User: The target is RNA polymerase sigma-70 factor from Lewinellaceae, possibly just one domain.

Target sequence: MDLKEQFHLQQFAKGDKKSFVYLHERYQSKVYYYCLKFVGNREVAEEITSDVFVKLWQKREELRDDITVSGLLFKITRDYALSYLRQVARNADLKKAFIESYFNALNNPVEEQIYLKEGMAIAKRAIDTLPPKCRQVFRLRYLDGLSLSQIAEELHISTNTVQNHLQKGTRIVRGYLQEHSDLVFSILLIQMW

Starting nanobody, numbered sequentially along the chain: QVKLEESGGGLVQAGGSLRLSCAASGSTSGIRYTGWFRQAPGKEREFVADINLRGDITYYADSVKGRFTIYRDNYKNTVYLQMNSLKPEDTAVYYCNAEILPQAIDYWGQGTQVTVSS

Predicted structure:
Amino acid sequence: MDLKEQFHLQQFAKGDKKSFVYLHERYQSKVYYYCLKFVGNREVAEEITSDVFVKLWQKREELRDDITVSGLLFKITRDYALSYLRQVARNADLKKAFIESYFNALNNPVEEQIYLKEGMAIAKRAIDTLPPKCRQVFRLRYLDGLSLSQIAEELHISTNTVQNHLQKGTRIVRGYLQEHSDLVFSILLIQMW
Amino acid sequence: QVKLEESGGGLVQAGGSLRLSCAASGSTSGIRYTGWFRQAPGKEREFVADINLRGDITYYADSVKGRFTIYRDNYKNTVYLQMNSLKPEDTAVYYCNAEILPQAIDYWGQGTQVTVSS
């Protein structure tokens, strides 16, 4: 962690608005592009990015030496992106429009449609081949939107065990998706819901 | 790609003043913050002061608030640190830092020695 960021984090935790502006300048683009990989819509990514920084401000007193601001920001971003994707999945017209917007934006739509269909088929096979406990944790986390502690309570295991299953399952699925975008992962989630 | 040249260091008696300068040259268009760090012998490098590109937002370490003033001259592409009421504990090598955002790339000067005698 660099010394300038350390200074601004300390001041931010005390409520300094100037240090919040610094953190926003440093991380806004990273949060935006991370979000965009999952939601695929610039206006939605912009709105979520704004909400992420509002949430960071609200959580400012929770920043500690063992929690990085980047880790917290990306966690908040992921939670909001997944919440948005669940809204899309619950509305058939929104789901269809979400999927179609990616195909319509392609410069070579035939080749890219084949590429996306291949990635989705690969991801489905990867999920189907996950060890049973990893698959269960993966579905609870990404399909049902449960936190690690909620999954641990549901399955009567430790949060560390949940984290290990999630890391393993995610690594396997992402390994299968090597050259495919995180967009394929988002579309897979929407279709499985 | 960015070069920072510090000047203005030296020896001064306690209670005295010095002004440090940091002139930036090269590919400077992405610099969003320019400021100062210092490192005393046997201690870790610490933040002193920072100023944004517009010059309207400044930050100071608690140890220098009220004594040090950071400001810039965008025509000369130079950032200044006015150090007043200097104390022996201000003795350190002072480093200019320029930060390019959002990439978070840092450039450093070679440092200038400030020595405050009792």

Expert: All the structures and binding outcomes here are predicted from modeled complexes, not measured.

User: In CDR3, the binder's Leu101 rests against the target's Tyr22, Glu25 and Arg26. What's the effect of L101Y on binding?

Expert: Negative, as predicted. The variant has no reliable docking position, so its contacts are unknown. A rigid aromatic ring may fit this helical surface less well than leucine.

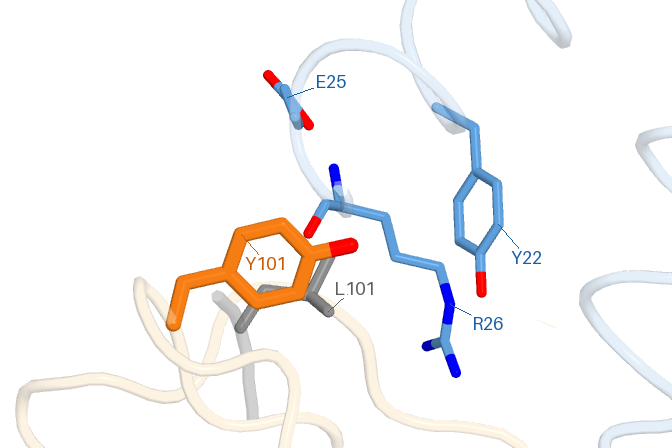
L101Y beside target Tyr22, Glu25 and Arg26, with the old side chain gray, the new one orange and target residues blue. These views use one predicted model apiece and draw its polar contacts as dashes; a bond that most other predictions lack is treated as absent in the text.

User: Tyr33 in CDR1 lies against target Tyr22 and Glu25, hydrogen bonding to the latter, while the binder's Pro102 touches target Ser29. Real talk, is Y33M/P102R bad news?

Expert: Yes, predicted binding suffers, and no convincing complex emerges. Methionine gives up the hydroxyl, and arginine may loosen CDR3 or repel target Arg26. Either could be responsible.

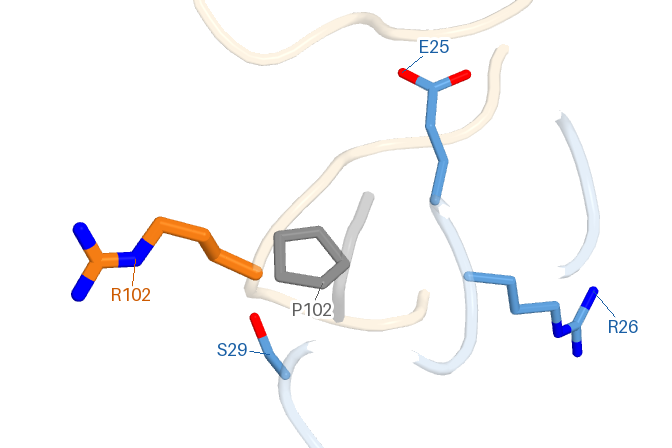
P102R, with the variant overlaid on the earlier design's pose, near target Glu25, Arg26 and Ser29.

User: Tyr59 in CDR2 contacts target Phe7, His8 and Lys18, and hydrogen bonds to the Lys18 backbone. Would Y33G/Y59F make the binder better?

Expert: Probably not; it looks worse in the model, with an uncertain placement. Glycine removes the whole side chain facing target Tyr22 and Glu25, and phenylalanine lacks a hydroxyl, so both could cost hydrogen bonds.

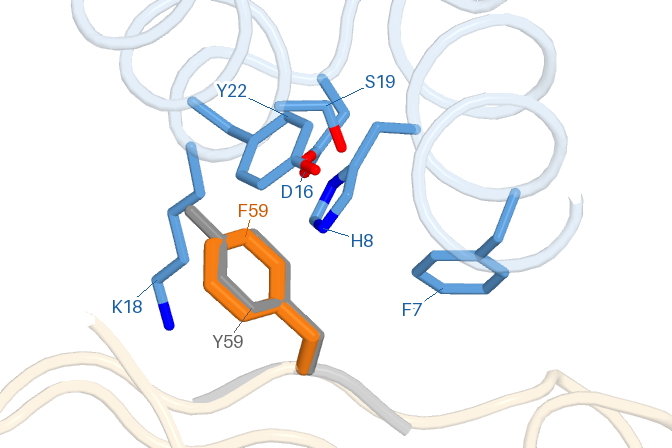
Y59F among target Phe7, His8, Asp16, Lys18, Ser19 and Tyr22.

User: Near the binder's Pro102, Ala104 just grazes target Arg26. What does P102E/A104N do to binding?

Expert: The predicted effect is negative, and the docking is unresolved. Glutamate might be repelled by target Glu25, or the loop may need proline's stiffness, but asparagine's share can't be separated out.

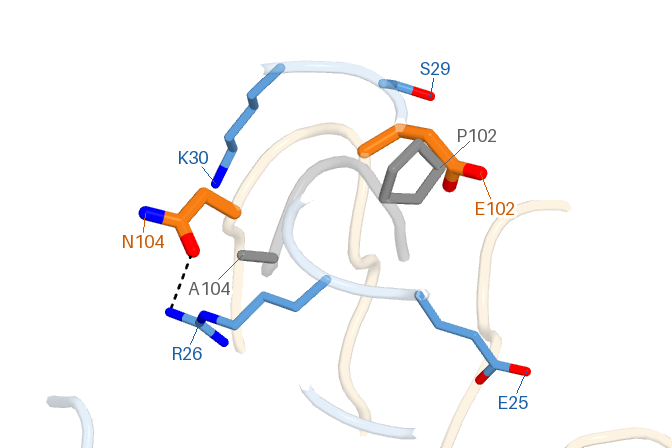
P102E/A104N near target Glu25, Arg26, Ser29 and Lys30.

User: Ile57 in CDR2 leans on target Lys18. Is Y33V/I57L, which also replaces the ring facing target Tyr22, bad news?

Expert: Yes, binding is expected to suffer, and the nanobody finds no clear seat. Valine is short and cannot hydrogen bond to target Glu25. That seems more disruptive than leucine replacing isoleucine, though neither is tested alone.

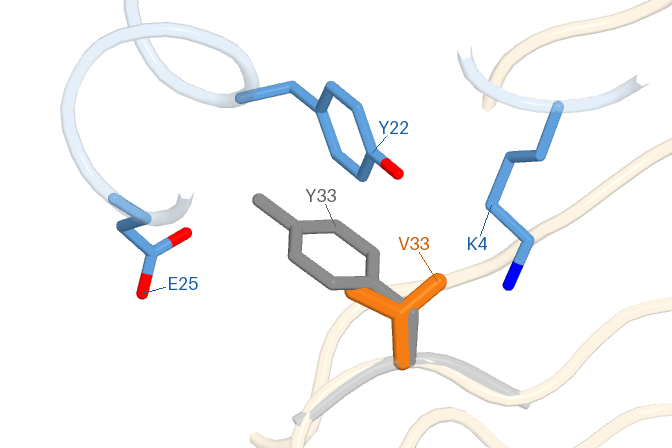
Y33V, with the variant overlaid on the earlier design's pose, near target Lys4, Tyr22 and Glu25.

User: Would Y33Q alone, at that same contact with target Tyr22 and Glu25, make the binder better?

Expert: Probably not; the prediction looks worse, again without a dependable complex. Glutamine can donate hydrogen bonds, so polarity alone seems insufficient. A flat ring against target Tyr22 may matter.

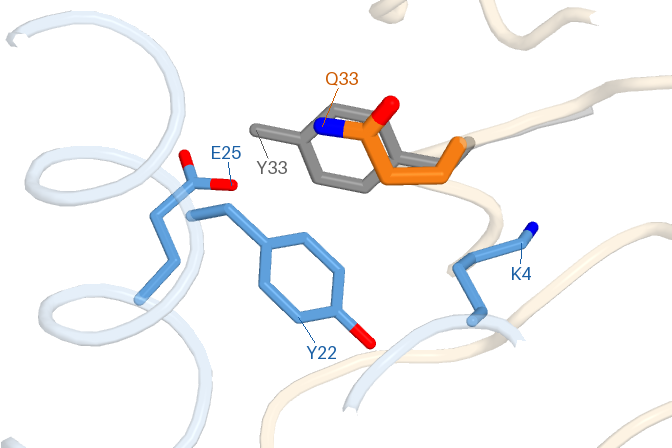
Y33Q beside target Lys4, Tyr22 and Glu25.

User: Asp50 in CDR2 nestles against target Lys4 and forms a salt bridge with it. What's the effect of D50G/I57V, which also trims the contact with target Lys18?

Expert: Negative, by prediction, with no trustworthy binding mode. Losing the charge pair is a plausible cause, although valine also offers Lys18 less surface.

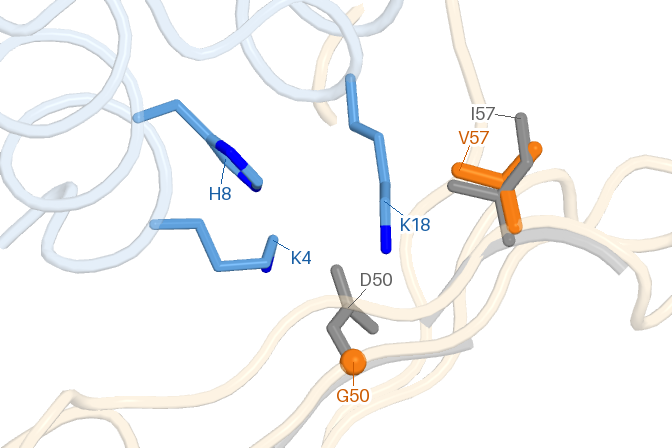
D50G/I57V near target Lys4, His8 and Lys18.

User: Back to the binder's Tyr33, against target Tyr22 and Glu25. Is Y33H bad news?

Expert: No, good news: predicted binding rises, and this becomes the working design. His33 keeps the packing on target Tyr22 and the hydrogen bond to Glu25, probably because it combines a ring with a donor. It no longer packs against Glu25, nor does binder Asp50 against target Lys4, so the contacts don't explain why it beats tyrosine.

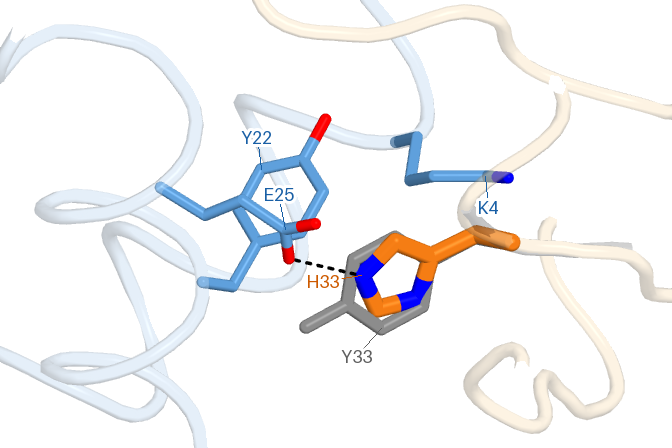
Y33H beside target Lys4, Tyr22 and Glu25.

User: Gln103 in CDR3 has no lasting contact with the target. Would H33Y/Q103E, which also changes the ring on target Tyr22, make the binder better?

Expert: Probably not; it looks far worse, with no credible modeled complex. The starting design docks with Tyr33, which casts suspicion on Glu103. Its charge might disturb the loop or repel acidic target residues.

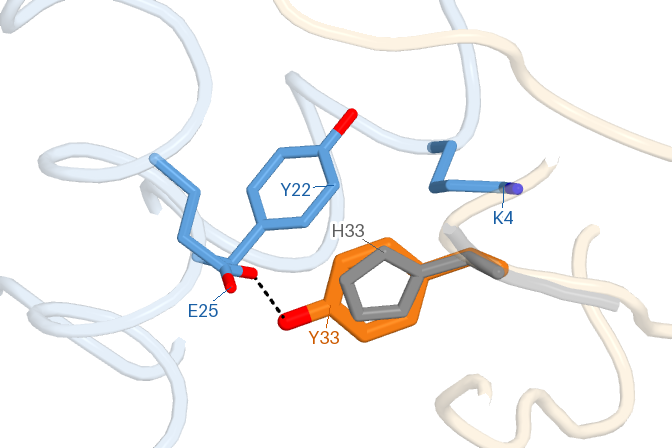
H33Y beside target Lys4, Tyr22 and Glu25.

User: The binder's Ile57 still touches target Lys18, while Asp106 in CDR3 has no consistent partner. What's the effect of I57Y/D106S?

Expert: Neutral, as predicted, so the working design stays. Tyr57 reaches target Val21 as well as Lys18, and Ser106 makes no stable contact. Binder Asp50 regains its packing on target Lys4, but binder Glu99 loses its salt bridge to that lysine. Gains and losses may cancel.

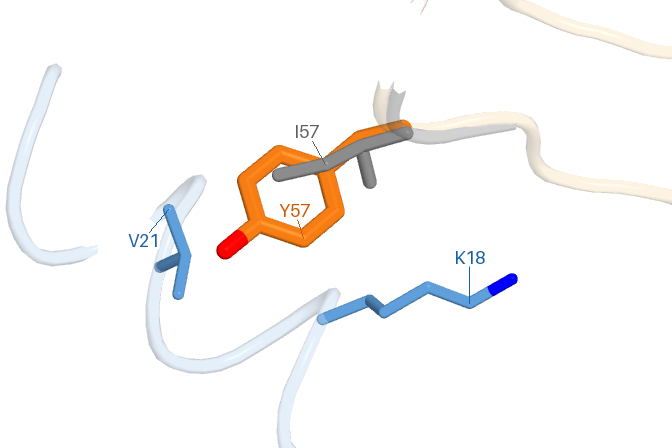
I57Y against target Lys18 and Val21.

User: With the binder's His33 still on target Tyr22 and Glu25, and its Asp106 unengaged, is H33Y/D106E bad news?

Expert: Yes, modeled binding suffers. Tyr33 makes the same contacts as histidine, and binder Asp50 packs on target Lys4 again, but the longer Glu106 brings its charge close to target Asp2. Repulsion may contribute, as may undoing the earlier gain from histidine.

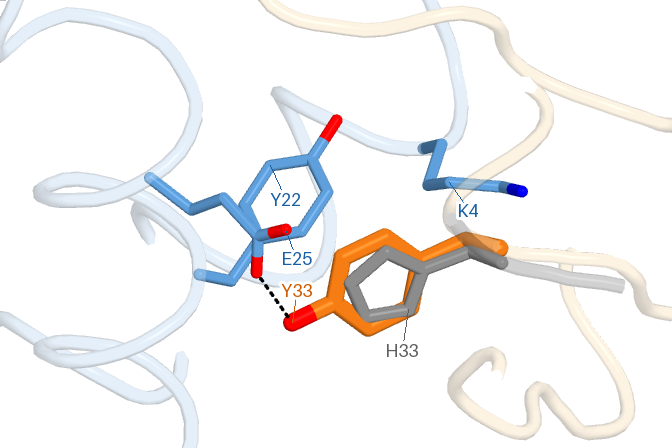
H33Y near target Lys4, Tyr22 and Glu25.

User: Would L101M, where the binder's leucine meets target Tyr22, Glu25 and Arg26, make it better?

Expert: Probably not; it looks worse in the prediction. Methionine touches the same residues, so the contacts offer no explanation. As tyrosine also falls short here, leucine's compact, branched shape may suit the spot.

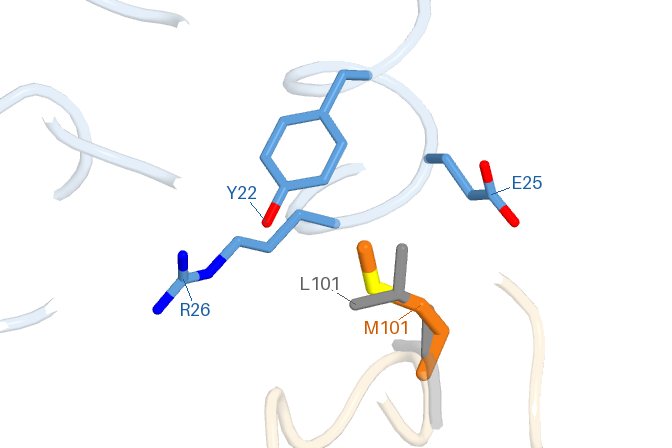
L101M against target Tyr22, Glu25 and Arg26.

User: The binder's Ile57 touches target Lys18, and its Tyr59 now packs on target His8 and Lys18, bonding to the latter's backbone. What's the effect of I57Y/Y59W?

Expert: Positive, in the model, and this is the new working design. Tyr57 covers target Lys18 and Val21. Trp59 spans target Phe7, His8 and Lys18, with hydrogen bonds to Asp16 and Ser19 in place of the backbone bond.

Elsewhere, binder Asp50 gains a hydrogen bond to target His8, and binder Asp50 and Glu99 both pack on target Lys4. Glu99 loses its salt bridge there, and binder His33 loses its bond to target Glu25. The larger rings probably fill this patch better. Since Tyr57 appeared in a neutral variant, tryptophan may matter more, but it is never tested alone.

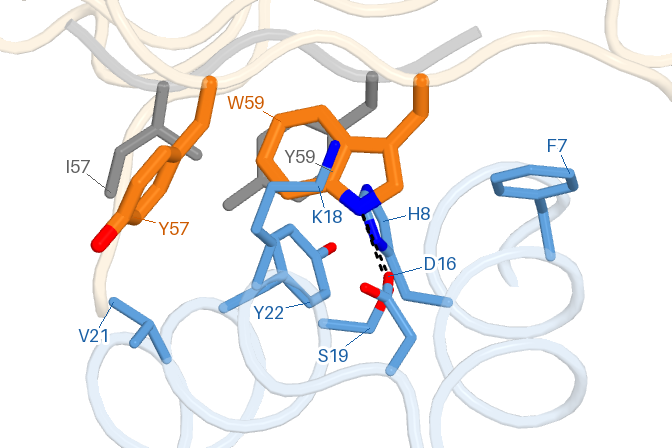
I57Y/Y59W among target Phe7, His8, Asp16, Lys18, Ser19, Val21 and Tyr22.

User: The binder's His33 now touches only target Tyr22, while its Leu101 still meets Tyr22, Glu25 and Arg26. Is H33Y/L101M bad news?

Expert: No, the predicted news is neutral, and the working design stands. Tyr33 keeps the Tyr22 contact, restores the bond to target Glu25 and adds a backbone-mediated hydrogen bond with target Lys4. Met101 keeps leucine's partners, and binder Ala104 takes over from Pro102 against target Arg26. A gain from tyrosine may be offset by methionine, which was unfavorable alone.

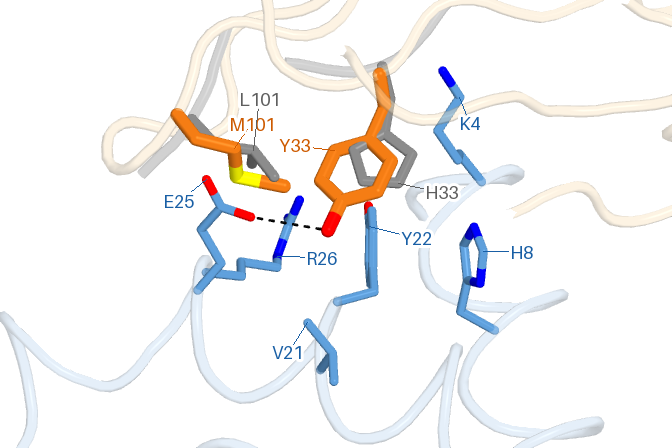
H33Y/L101M near target Lys4, His8, Val21, Tyr22, Glu25 and Arg26.

User: The binder's Asp50 pairs with target Lys4 and bonds to His8. Its Glu99 packs on target Lys4 and Tyr22, bonds to Tyr22, and forms a salt bridge with Arg26, close to the like-charged Asp2. Would D50Y/E99D make the binder better?

Expert: Probably not; it looks far worse, and no reliable complex is predicted. Tyrosine removes a charge and adds bulk beside target Lys4, while aspartate may be too short to reach target Tyr22 and Arg26. Either could unravel this polar network.

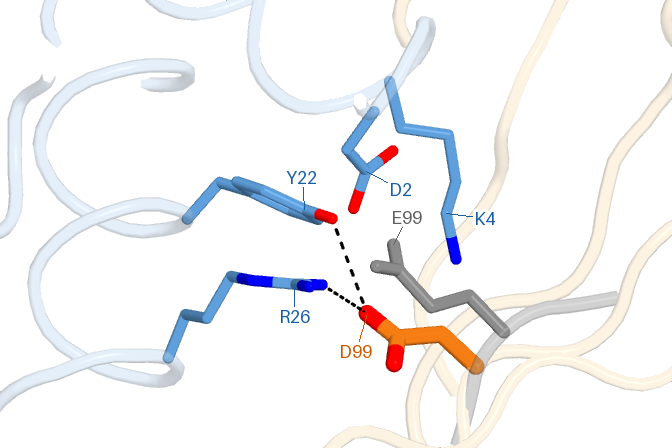
E99D near target Asp2, Lys4, Tyr22 and Arg26.

User: What's the effect of H33R, where the binder's histidine rests on target Tyr22?

Expert: Strongly negative, by prediction, with the docking left uncertain. Arginine could in principle pair with target Glu25, but it lacks an aromatic ring and might be repelled by target Lys4. Every nonaromatic replacement tried here has been in a variant that fares worse.

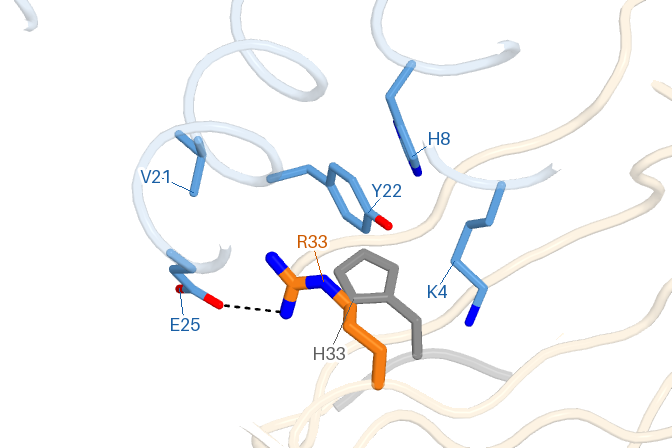
H33R near target Lys4, His8, Val21, Tyr22 and Glu25.

User: The binder's His33 still rests on target Tyr22, and its Asp106 now sits near target Asp2. Is H33Y/D106S bad news?

Expert: No, good news: predicted binding rises, making this the working design. Tyr33 packs on target Tyr22 and Glu25, hydrogen bonds to Glu25 and makes the backbone-mediated bond with Lys4. Ser106 has no lasting contact but removes the charge near Asp2. Binder Arg32 stops packing on target Glu25, as does binder Pro102 on target Arg26.

Tyrosine's reach may pay off now that CDR2 has changed, and reduced repulsion may help, though neither replacement is isolated.

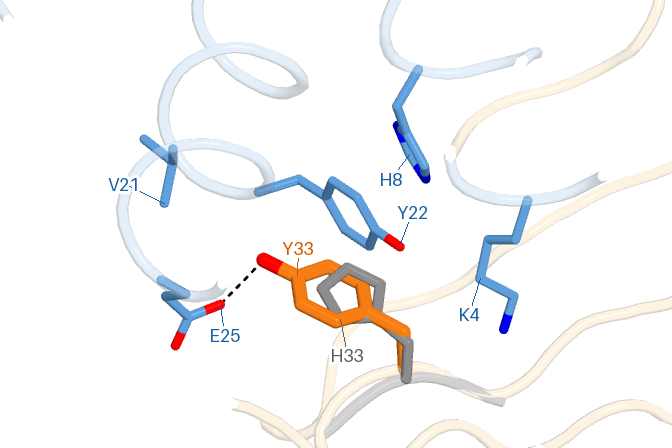
H33Y among target Lys4, His8, Val21, Tyr22 and Glu25.

User: Which design comes out best overall?

Expert: That last variant, which differs from the start by I57Y/Y59W/D106S, with position 33 back to tyrosine. It is predicted to bind far better than the start, through a confidently modeled interface.

Final sequence: QVKLEESGGGLVQAGGSLRLSCAASGSTSGIRYTGWFRQAPGKEREFVADINLRGDYTWYADSVKGRFTIYRDNYKNTVYLQMNSLKPEDTAVYYCNAEILPQAISYWGQGTQVTVSS

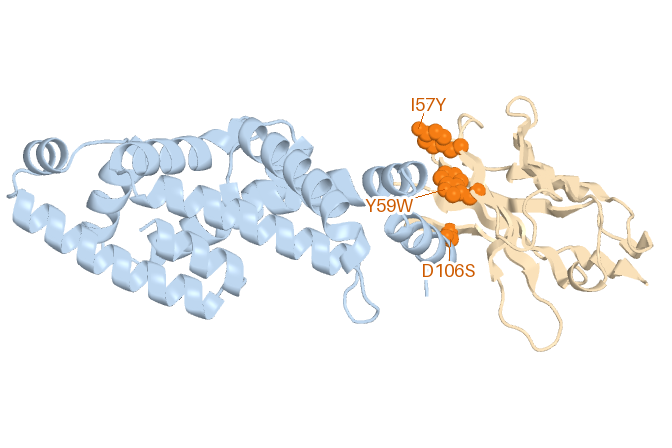
The whole final complex, with the target pale blue, the binder pale orange and side chains that differ from the start as orange spheres.

User: What does this target want from a binder?

Expert: The predictions favor a hydrogen-bonding aromatic ring at binder position 33, facing target Tyr22 and Glu25. Histidine does better in the starting context, while tyrosine features in the best design. They also favor large aromatics in CDR2, with Tyr57 over target Lys18 and Val21, and Trp59 across target Phe7, His8 and Lys18.

The binder's acidic Asp50 and Glu99 appear worth keeping for target Lys4 and Arg26, as does its Leu101 against target Tyr22 and Arg26. A small neutral residue seems suitable at 106, near target Asp2. Other binder contacts persist but are never varied: Arg32 with target Glu25, Thr58 with Lys18, Asn97 with Lys4, and framework Phe37, Arg45 and Phe47 over the patch formed by Leu3, Lys4 and Phe7.

The predictions argue against nonaromatic residues at binder position 33 and against tyrosine or methionine at 101. More tentatively, because these come from combined replacements, they disfavor altering Asp50, Glu99 or Pro102, or placing glutamate at 103 or 106.